Client: What chemical problem does this site on a Nocardiaceae transcriptional regulator pose?

Consultant: It mixes acidic and basic side chains on helices beside an N-terminal loop, so an antibody must accommodate both charges while finding nonpolar surface to cover. All structures and binding effects discussed here are computed, not measured.

Client: The target is: MANPHRLTTDQVIDLIKEETGTELSVSTFRGYVSRGQAPAPVEKIGRTPLWKRSEIVKWANNRPGQGARTDIRKPRRRRAE

The starting antibody Fv is: VH: QVQLQESGPGLVKPSETLSLTCTVSGFSVTGYNLHWVRQAPGKGLEWLGVISSERSTFYNTPFTSRLTISVDTSKNQFSLKLSSVTAADTAVYYCARENSALRIHWGQGTLVTVSS VL: EIVLTQSPDFQSVTPKEKVTITCRASQSVGDDLHWYQQKPDQSPKLLIKHVNYLESGIPSRFSGSGSGTDFTLTINSLEAEDAATYYCQQDESAEDTFGQGTKLEIK

This is the structural model for those sequences.
Amino acid sequence: MANPHRLTTDQVIDLIKEETGTELSVSTFRGYVSRGQAPAPVEKIGRTPLWKRSEIVKWANNRPGQGARTDIRKPRRRRAE
Amino acid sequence: QVQLQESGPGLVKPSETLSLTCTVSGFSVTGYNLHWVRQAPGKGLEWLGVISSERSTFYNTPFTSRLTISVDTSKNQFSLKLSSVTAADTAVYYCARENSALRIHWGQGTLVTVSS
Amino acid sequence: EIVLTQSPDFQSVTPKEKVTITCRASQSVGDDLHWYQQKPDQSPKLLIKHVNYLESGIPSRFSGSGSGTDFTLTINSLEAEDAATYYCQQDESAEDTFGQGTKLEIK
Repeated sequence: MANPHRLTTDQVIDLIKEETGTELSVSTFRGYVSRGQAPAPVEKIGRTPLWKRSEIVKWANNRPGQGARTDIRKPRRRRAE
Repeated sequence: QVQLQESGPGLVKPSETLSLTCTVSGFSVTGYNLHWVRQAPGKGLEWLGVISSERSTFYNTPFTSRLTISVDTSKNQFSLKLSSVTAADTAVYYCARENSALRIHWGQGTLVTVSS
Repeated sequence: EIVLTQSPDFQSVTPKEKVTITCRASQSVGDDLHWYQQKPDQSPKLLIKHVNYLESGIPSRFSGSGSGTDFTLTINSLEAEDAATYYCQQDESAEDTFGQGTKLEIK
């Protein structure tokens, strides 16, 4: 199903860089997905996995452990602990 | 610096085709979702349609028979054509580009008046 | 088609007051609900994406909440510069829609 708001892996990497300044490799992100540490794709077109933009935005801004406390663009007063 | 600029006739006669071009500078149109949005005087925003980064088009349902959005990559432009216009199509027309992170850049808008 | 209905249509407000604007969707949009600000004679400006993530450069007095069909934009202490029209927008479907707008004026 084509939806202009579904992201390919490369678009996910671009989004994460825009949101956090962090540049992940494709292999690193795929590793997170396979270990259940990043959102799973919500669709596939052929063999191309697609992600929901809202899930990646949420994940990028709330990543556990690594760099999560340095995101100056995140509204801190709404962050739940 | 990223800029979008709408251009086209400010006056269009009823039943004719409204044609606008958005000229983009500071980035290529390739790889972005490209939108048209309009606003009738004193009214709210109305989404017209998008041509996606993969070049699929999606139109607001009332416009599907009249609206065409297209891209000219060589000129770094994208365009709107709205056929069979009436006075109800008088509005400020905006172009906009969207990246994967929902970072959006808007044109300044151009008023198109549909009148005899 | 997903219809977004905002409330109120218009509100006259005193500076430093807390302002709440609601947006109701005709069917679930999940968290694909965004808020825009538009000042007179200006292009729309994205304030909040995906319910509650502030866009870069937006003051922290703006916040968003909700899920599914019921969403709220809050301005915690209104500033004079916040006089504008506010729109919710959804892109859960392939067809985007905007709410009808809420105009805020300063008393």

Consultant: Numbering is sequential along each chain. HC and LC mark the antibody's heavy and light chains; unprefixed residues are the target's.

Client: The first round is HC Ser100Arg. The serine rests against Gln11 and hydrogen-bonds to its backbone.

Consultant: It underperforms the start in silico. Arginine reaches Pro4, Arg6 and Leu7, but hydrogen bonds from other residues to Gln11 and His5 disappear, suggesting that its bulk unsettles its neighbours.

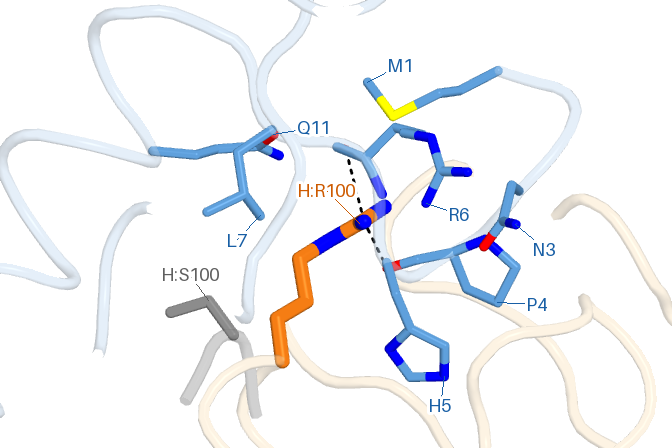
HC Ser100Arg near Pro4, Arg6, Leu7 and Gln11, with the old side chain gray, the new orange and target residues blue. Here and below, any dashes link polar atoms that lie close in one sampled model; the text goes by what most predictions agree on, which may be fewer bonds.

Client: What about HC Arg103Asn, replacing a salt bridge to Glu18?

Consultant: That is predicted to be damaging. Asparagine still hydrogen-bonds to Glu18, but a neutral amide probably cannot replace the charge pairing.

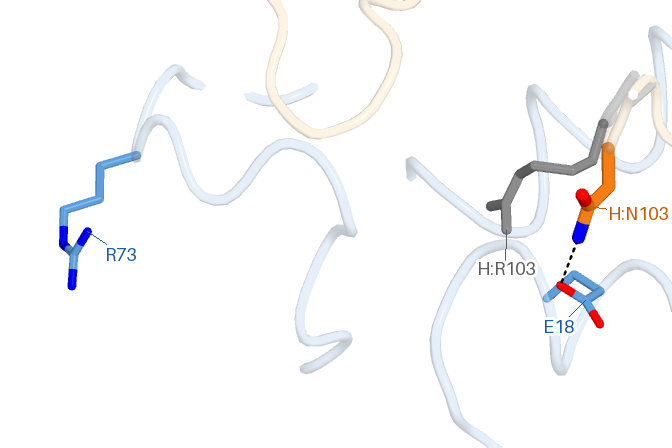
HC Arg103Asn with Glu18 and Arg73.

Client: LC Asp91Thr changes a CDR-L3 acid that touches His5 and pairs with Arg53.

Consultant: It outperforms the start in silico and becomes the parent sequence. Threonine keeps the His5 contact, while Arg53 loses this salt bridge and bonds to the HC Ser100 backbone. With HC Glu98 already pairing with Arg53, a second acid may not repay the cost of shedding its water.

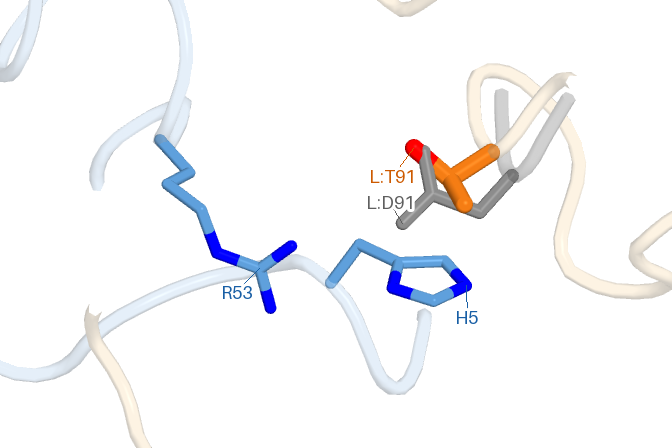
LC Asp91Thr with His5 and Arg53.

Client: And HC Asn33Trp, where CDR-H1 hydrogen-bonds to the Pro4 backbone?

Consultant: It is predicted to be tolerated, but is not kept. Tryptophan preserves the bond and covers Pro4, Leu7 and Gln11, extra contact that brings no evident benefit.

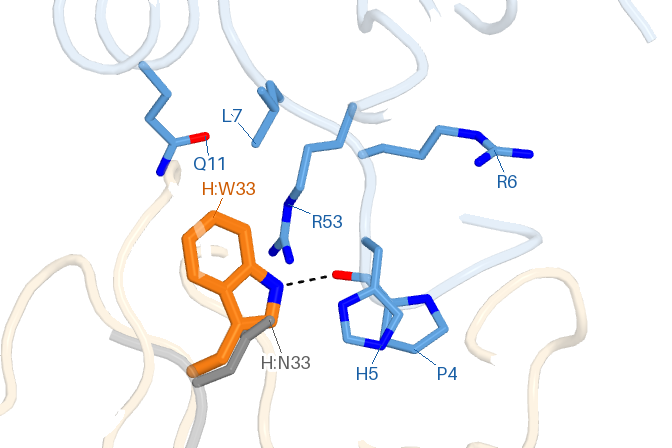
HC Asn33Trp with Pro4, Leu7 and Gln11.

Client: In LC Ala94Ser, the original alanine only grazes Asn3 and Pro4.

Consultant: This is predicted to be advantageous and joins the parent sequence. Serine also makes little contact, but the neighbouring LC Ser93 backbone gains a hydrogen bond to Asn3, so the benefit may come through loop conformation.

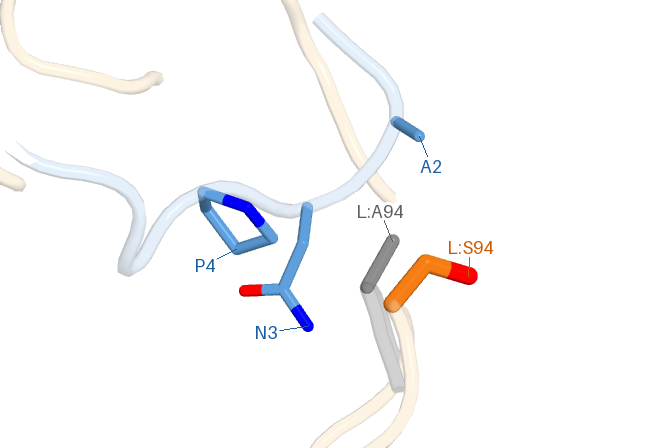
LC Ala94Ser with Ala2, Asn3 and Pro4.

Client: How does HC Asn99Thr fare, given the asparagine's hydrogen bond to Glu18?

Consultant: It ties with the parent sequence in silico and is set aside. Threonine keeps the bond and adds packing on Glu18, perhaps offset by lost contacts at Pro4 and Gln11.

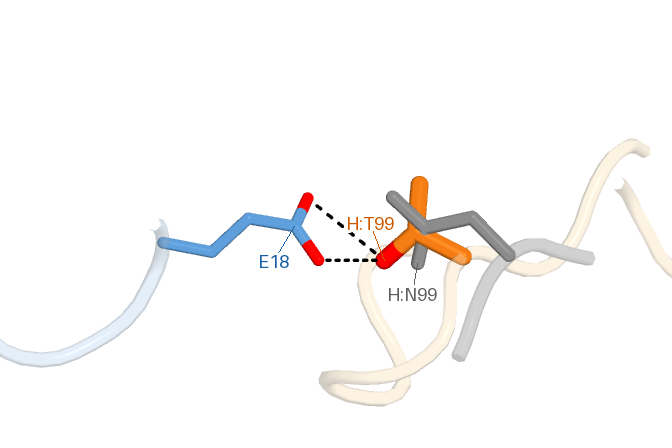
HC Asn99Thr with Glu18.

Client: HC Ser52Asp alters a CDR-H2 serine lying against Pro4.

Consultant: The variant underperforms in silico. Aspartate scarcely reaches Pro4, and bonds elsewhere to His5 and Asn3 go. A charge probably sits poorly beside proline's nonpolar ring.

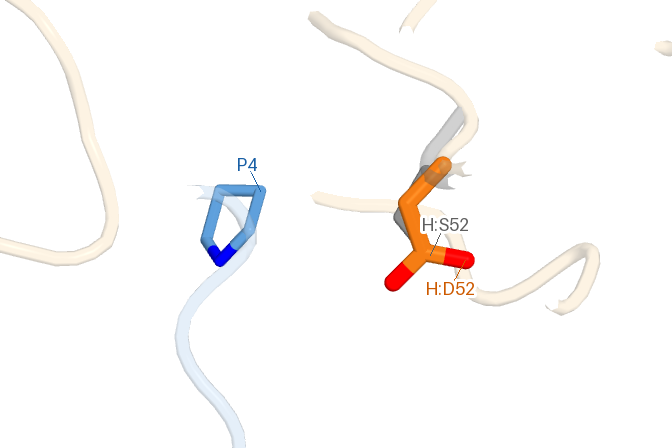
HC Ser52Asp with Pro4, the old binder laid onto the new pose.

Client: Consider HC Ser52Asn + LC Asn52Ser + LC Thr91Asp. The outgoing residues respectively touch Pro4, brush Arg79 and contact His5.

Consultant: Together they are predicted to be severely damaging. Neither position 52 holds a steady contact, and although the Arg53 salt bridge returns, the antibody shifts and loses packing on Asn3 and Pro4. That loss may explain the result, but no single substitution can be blamed.

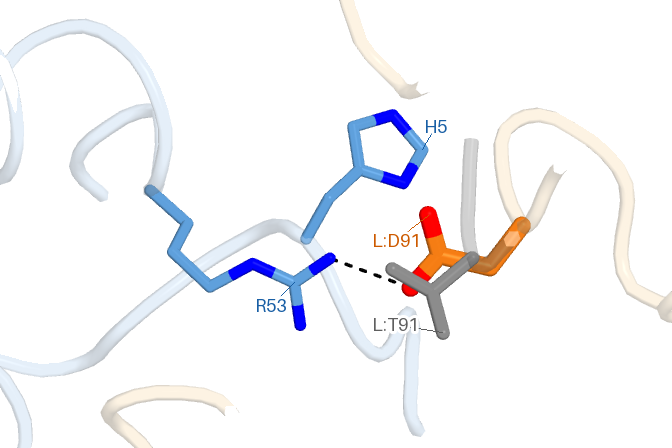
LC Thr91Asp with His5 and Arg53.

Client: What happens with HC Ser100Pro, removing the hydroxyl that bonds to the Gln11 backbone?

Consultant: It is predicted to be tolerated, leaving the parent sequence unchanged. Proline still leans on Gln11, suggesting that the hydrogen bond is dispensable.

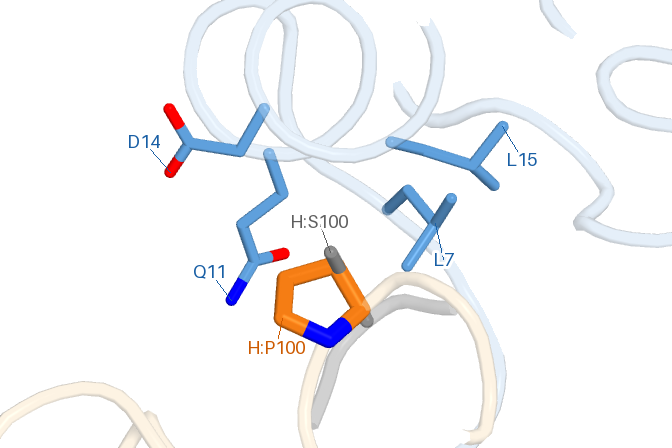
HC Ser100Pro with Gln11, Asp14 and Leu15.

Client: Next is LC His50Ser. In the current parent sequence, this CDR-L2 histidine bonds to Arg53 and lies across Arg53, Ser54 and Val57.

Consultant: It underperforms by a wide margin in silico. Serine merely skims Ser54 and Val57, and is probably too small to cover this helix.

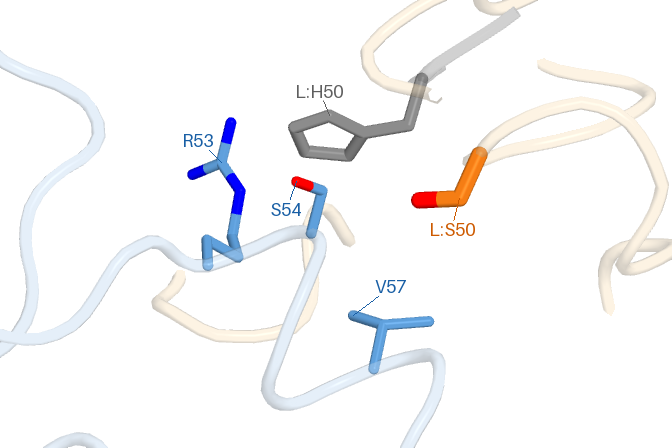
LC His50Ser with Arg53, Ser54 and Val57.

Client: And HC Leu102Ala + LC Tyr53Phe + LC Thr91Asp? Leucine contacts Arg53, tyrosine Val57 and Asn61, and threonine His5.

Consultant: The predicted damage is large. Each replacement keeps those partners, and aspartate pairs with Arg53, but the pose moves and LC His50 stops packing against Arg53. The contacts do not single out a cause.

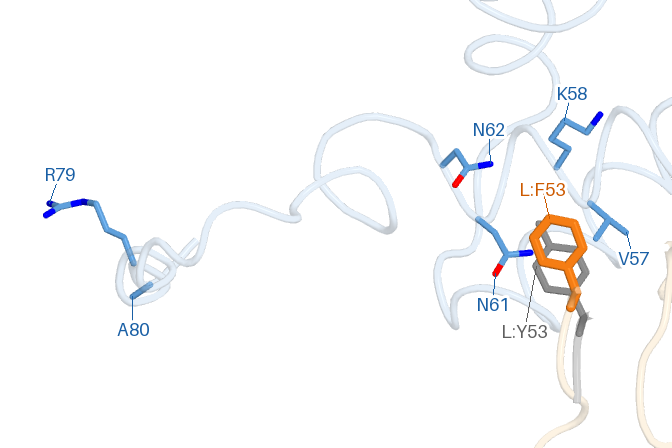
LC Tyr53Phe with Val57, Lys58 and Asn61.

Client: LC Thr91Arg puts a positive charge where threonine meets His5.

Consultant: It comes out level in silico and is not adopted. Arginine keeps the His5 contact despite the like charge of nearby Arg53, further suggesting that this position needs no acid.

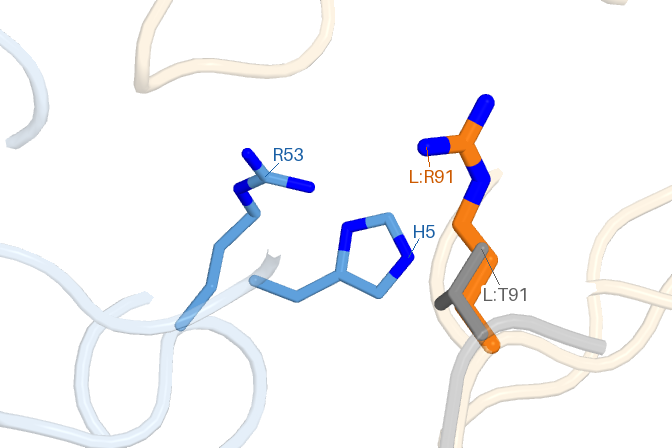
LC Thr91Arg with His5 and Arg53.

Client: What of LC His50Trp + LC Tyr53Thr + LC Ser94Tyr? Histidine covers Arg53, Ser54 and Val57, tyrosine meets Val57 and Asn61, and serine brushes the N-terminal loop.

Consultant: The set underperforms badly in silico. Tryptophan retains the packing and the new tyrosine reaches Asn3, but threonine loses hold of the helix and the antibody shifts. Removing the LC Tyr53 ring may contribute, though its effect is not isolated.

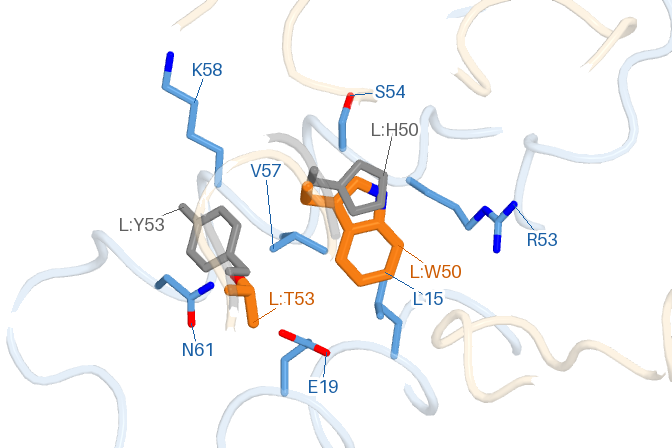
LC His50Trp + LC Tyr53Thr with Arg53, Ser54, Val57 and Asn61.

Client: HC Glu98Gly removes a CDR-H3 side chain that bonds to His5 and pairs with Arg53.

Consultant: That is predicted to be severely damaging. No reliable binding arrangement emerges, so new contacts cannot be described. The glutamate probably anchors the loop, and glycine may also loosen it.

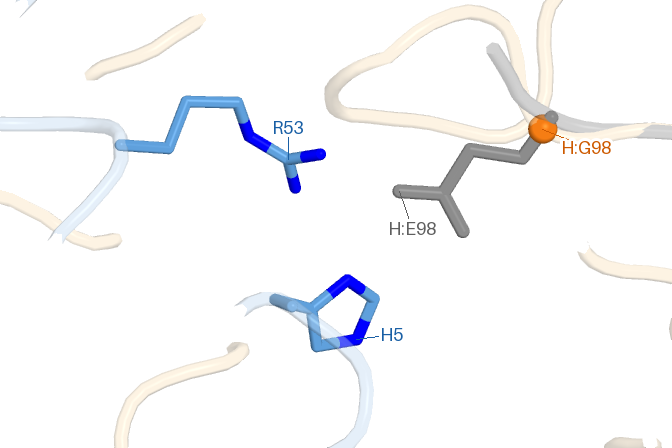
HC Glu98Gly laid onto the earlier pose, with His5 and Arg53.

Client: How about HC Gly31Tyr + HC Asn99Val + LC Ser93Thr? Glycine grazes Gln11, asparagine bonds to Glu18, and the serine backbone bonds to Asn3.

Consultant: They underperform heavily in silico, and the antibody cannot be placed with confidence. Valine's side chain cannot hydrogen-bond to Glu18, but either other substitution could be responsible.

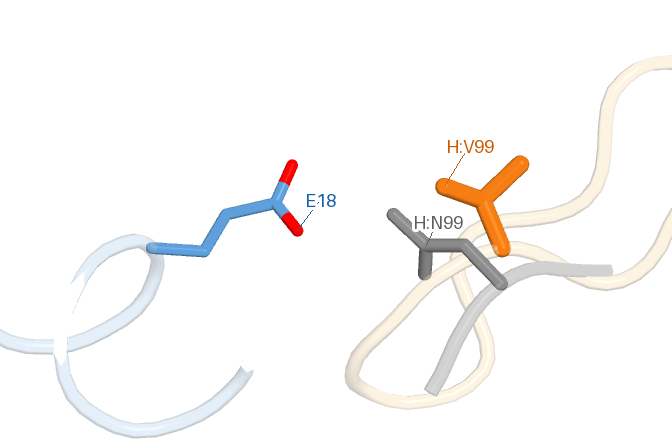
HC Asn99Val laid onto the earlier pose, with Glu18.

Client: Take HC Asn99Thr + HC Ser100Pro + LC Gly30Asp. Asparagine bonds to Glu18, serine to Gln11, and the CDR-L1 glycine has no steady partner.

Consultant: This combination outperforms the parent sequence in silico and replaces it. Threonine bonds to and rests against Glu18, proline fits against Gln11, Asp14 and Leu15 with its backbone bonding to Arg53, and aspartate pairs with Lys52. Both HC substitutions are neutral alone, so the gain may reflect the new salt bridge or cooperation among the three.

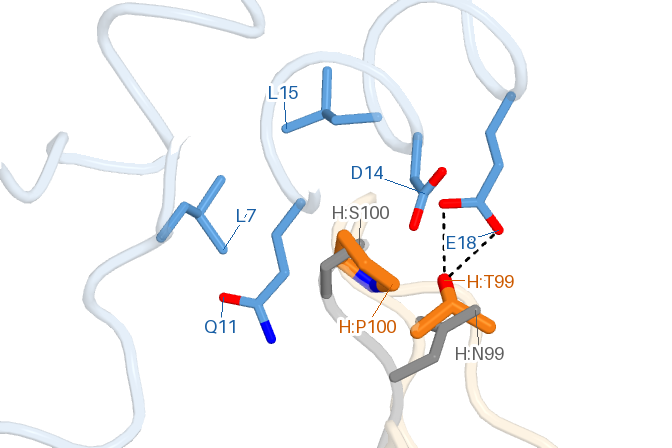
HC Ser100Pro + HC Asn99Thr with Gln11, Asp14, Leu15 and Glu18.

Client: HC Glu54Ala changes a glutamate in faint contact with Thr8.

Consultant: It is predicted to be tolerated, but is not carried forward. Alanine has no steady partner, consistent with a peripheral position.

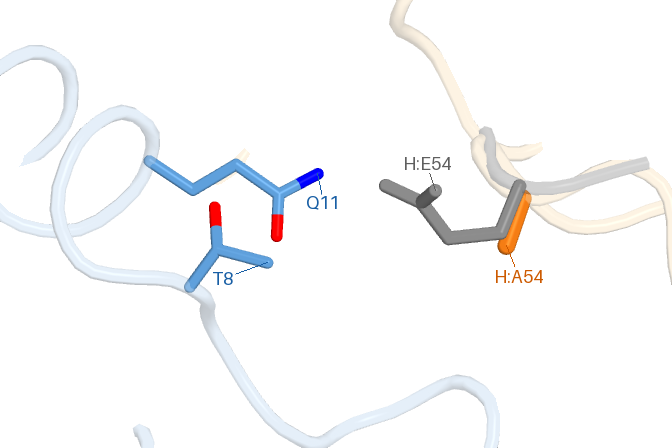
HC Glu54Ala with Thr8 and Gln11.

Client: And HC Thr99Tyr + LC Tyr53Thr + LC Ser94Val? Threonine holds Glu18, tyrosine spans Val57, Lys58 and Asn61, and serine skims Asn3 and Pro4.

Consultant: Severe damage is predicted. The new tyrosine contacts Gln11 and Asp14 and valine meets Asn3, but LC Thr53 finds no stable partner. The pose shifts and HC Glu98 loses its Arg53 salt bridge. These losses plausibly outweigh the gains, though individual effects cannot be separated.

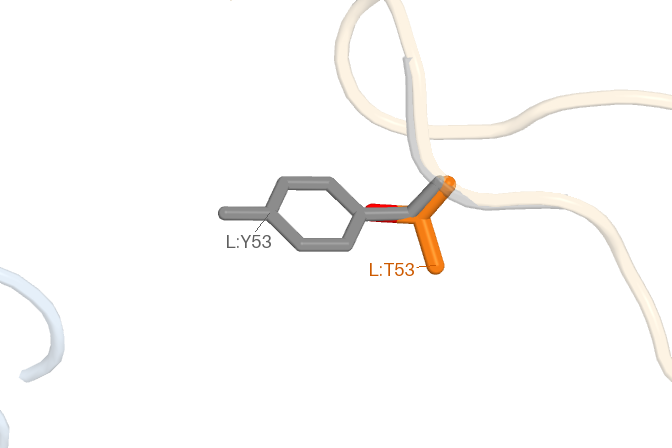
LC Tyr53Thr, with the old binder laid onto the new pose.

Client: Which design is best overall?

Consultant: The one carrying HC Asn99Thr + HC Ser100Pro + LC Gly30Asp + LC Asp91Thr + LC Ala94Ser. It far outperforms the start in silico, with a confidently modelled interface.

Its sequence is: VH: QVQLQESGPGLVKPSETLSLTCTVSGFSVTGYNLHWVRQAPGKGLEWLGVISSERSTFYNTPFTSRLTISVDTSKNQFSLKLSSVTAADTAVYYCARETPALRIHWGQGTLVTVSS VL: EIVLTQSPDFQSVTPKEKVTITCRASQSVDDDLHWYQQKPDQSPKLLIKHVNYLESGIPSRFSGSGSGTDFTLTINSLEAEDAATYYCQQTESSEDTFGQGTKLEIK

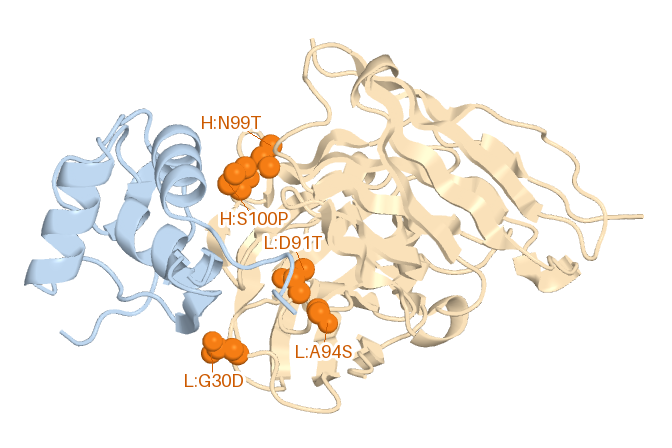
The final complex, with the target pale blue, the binder pale orange and side chains that differ from the start as orange spheres.

Client: So what does this target want from a binder?

Consultant: The predictions favor an acid at HC 98 facing Arg53, with neutral threonine at LC 91 against His5. They favor histidine over a small side chain at LC 50, and possibly an aromatic ring at LC 53, although that position only changes alongside others. Around Glu18 they favor arginine at HC 103 and probably a small hydrogen-bonding residue at HC 99. Compact side chains suit HC 100, serine suits HC 52 and LC 94, and the best model surrounds Lys52 with acids at LC 30, 32 and 92.

They disfavor aspartate at HC 52 or LC 91, arginine at HC 100, and stripping back HC Glu98 or LC His50. An extra salt bridge or more contact does not by itself improve predicted binding.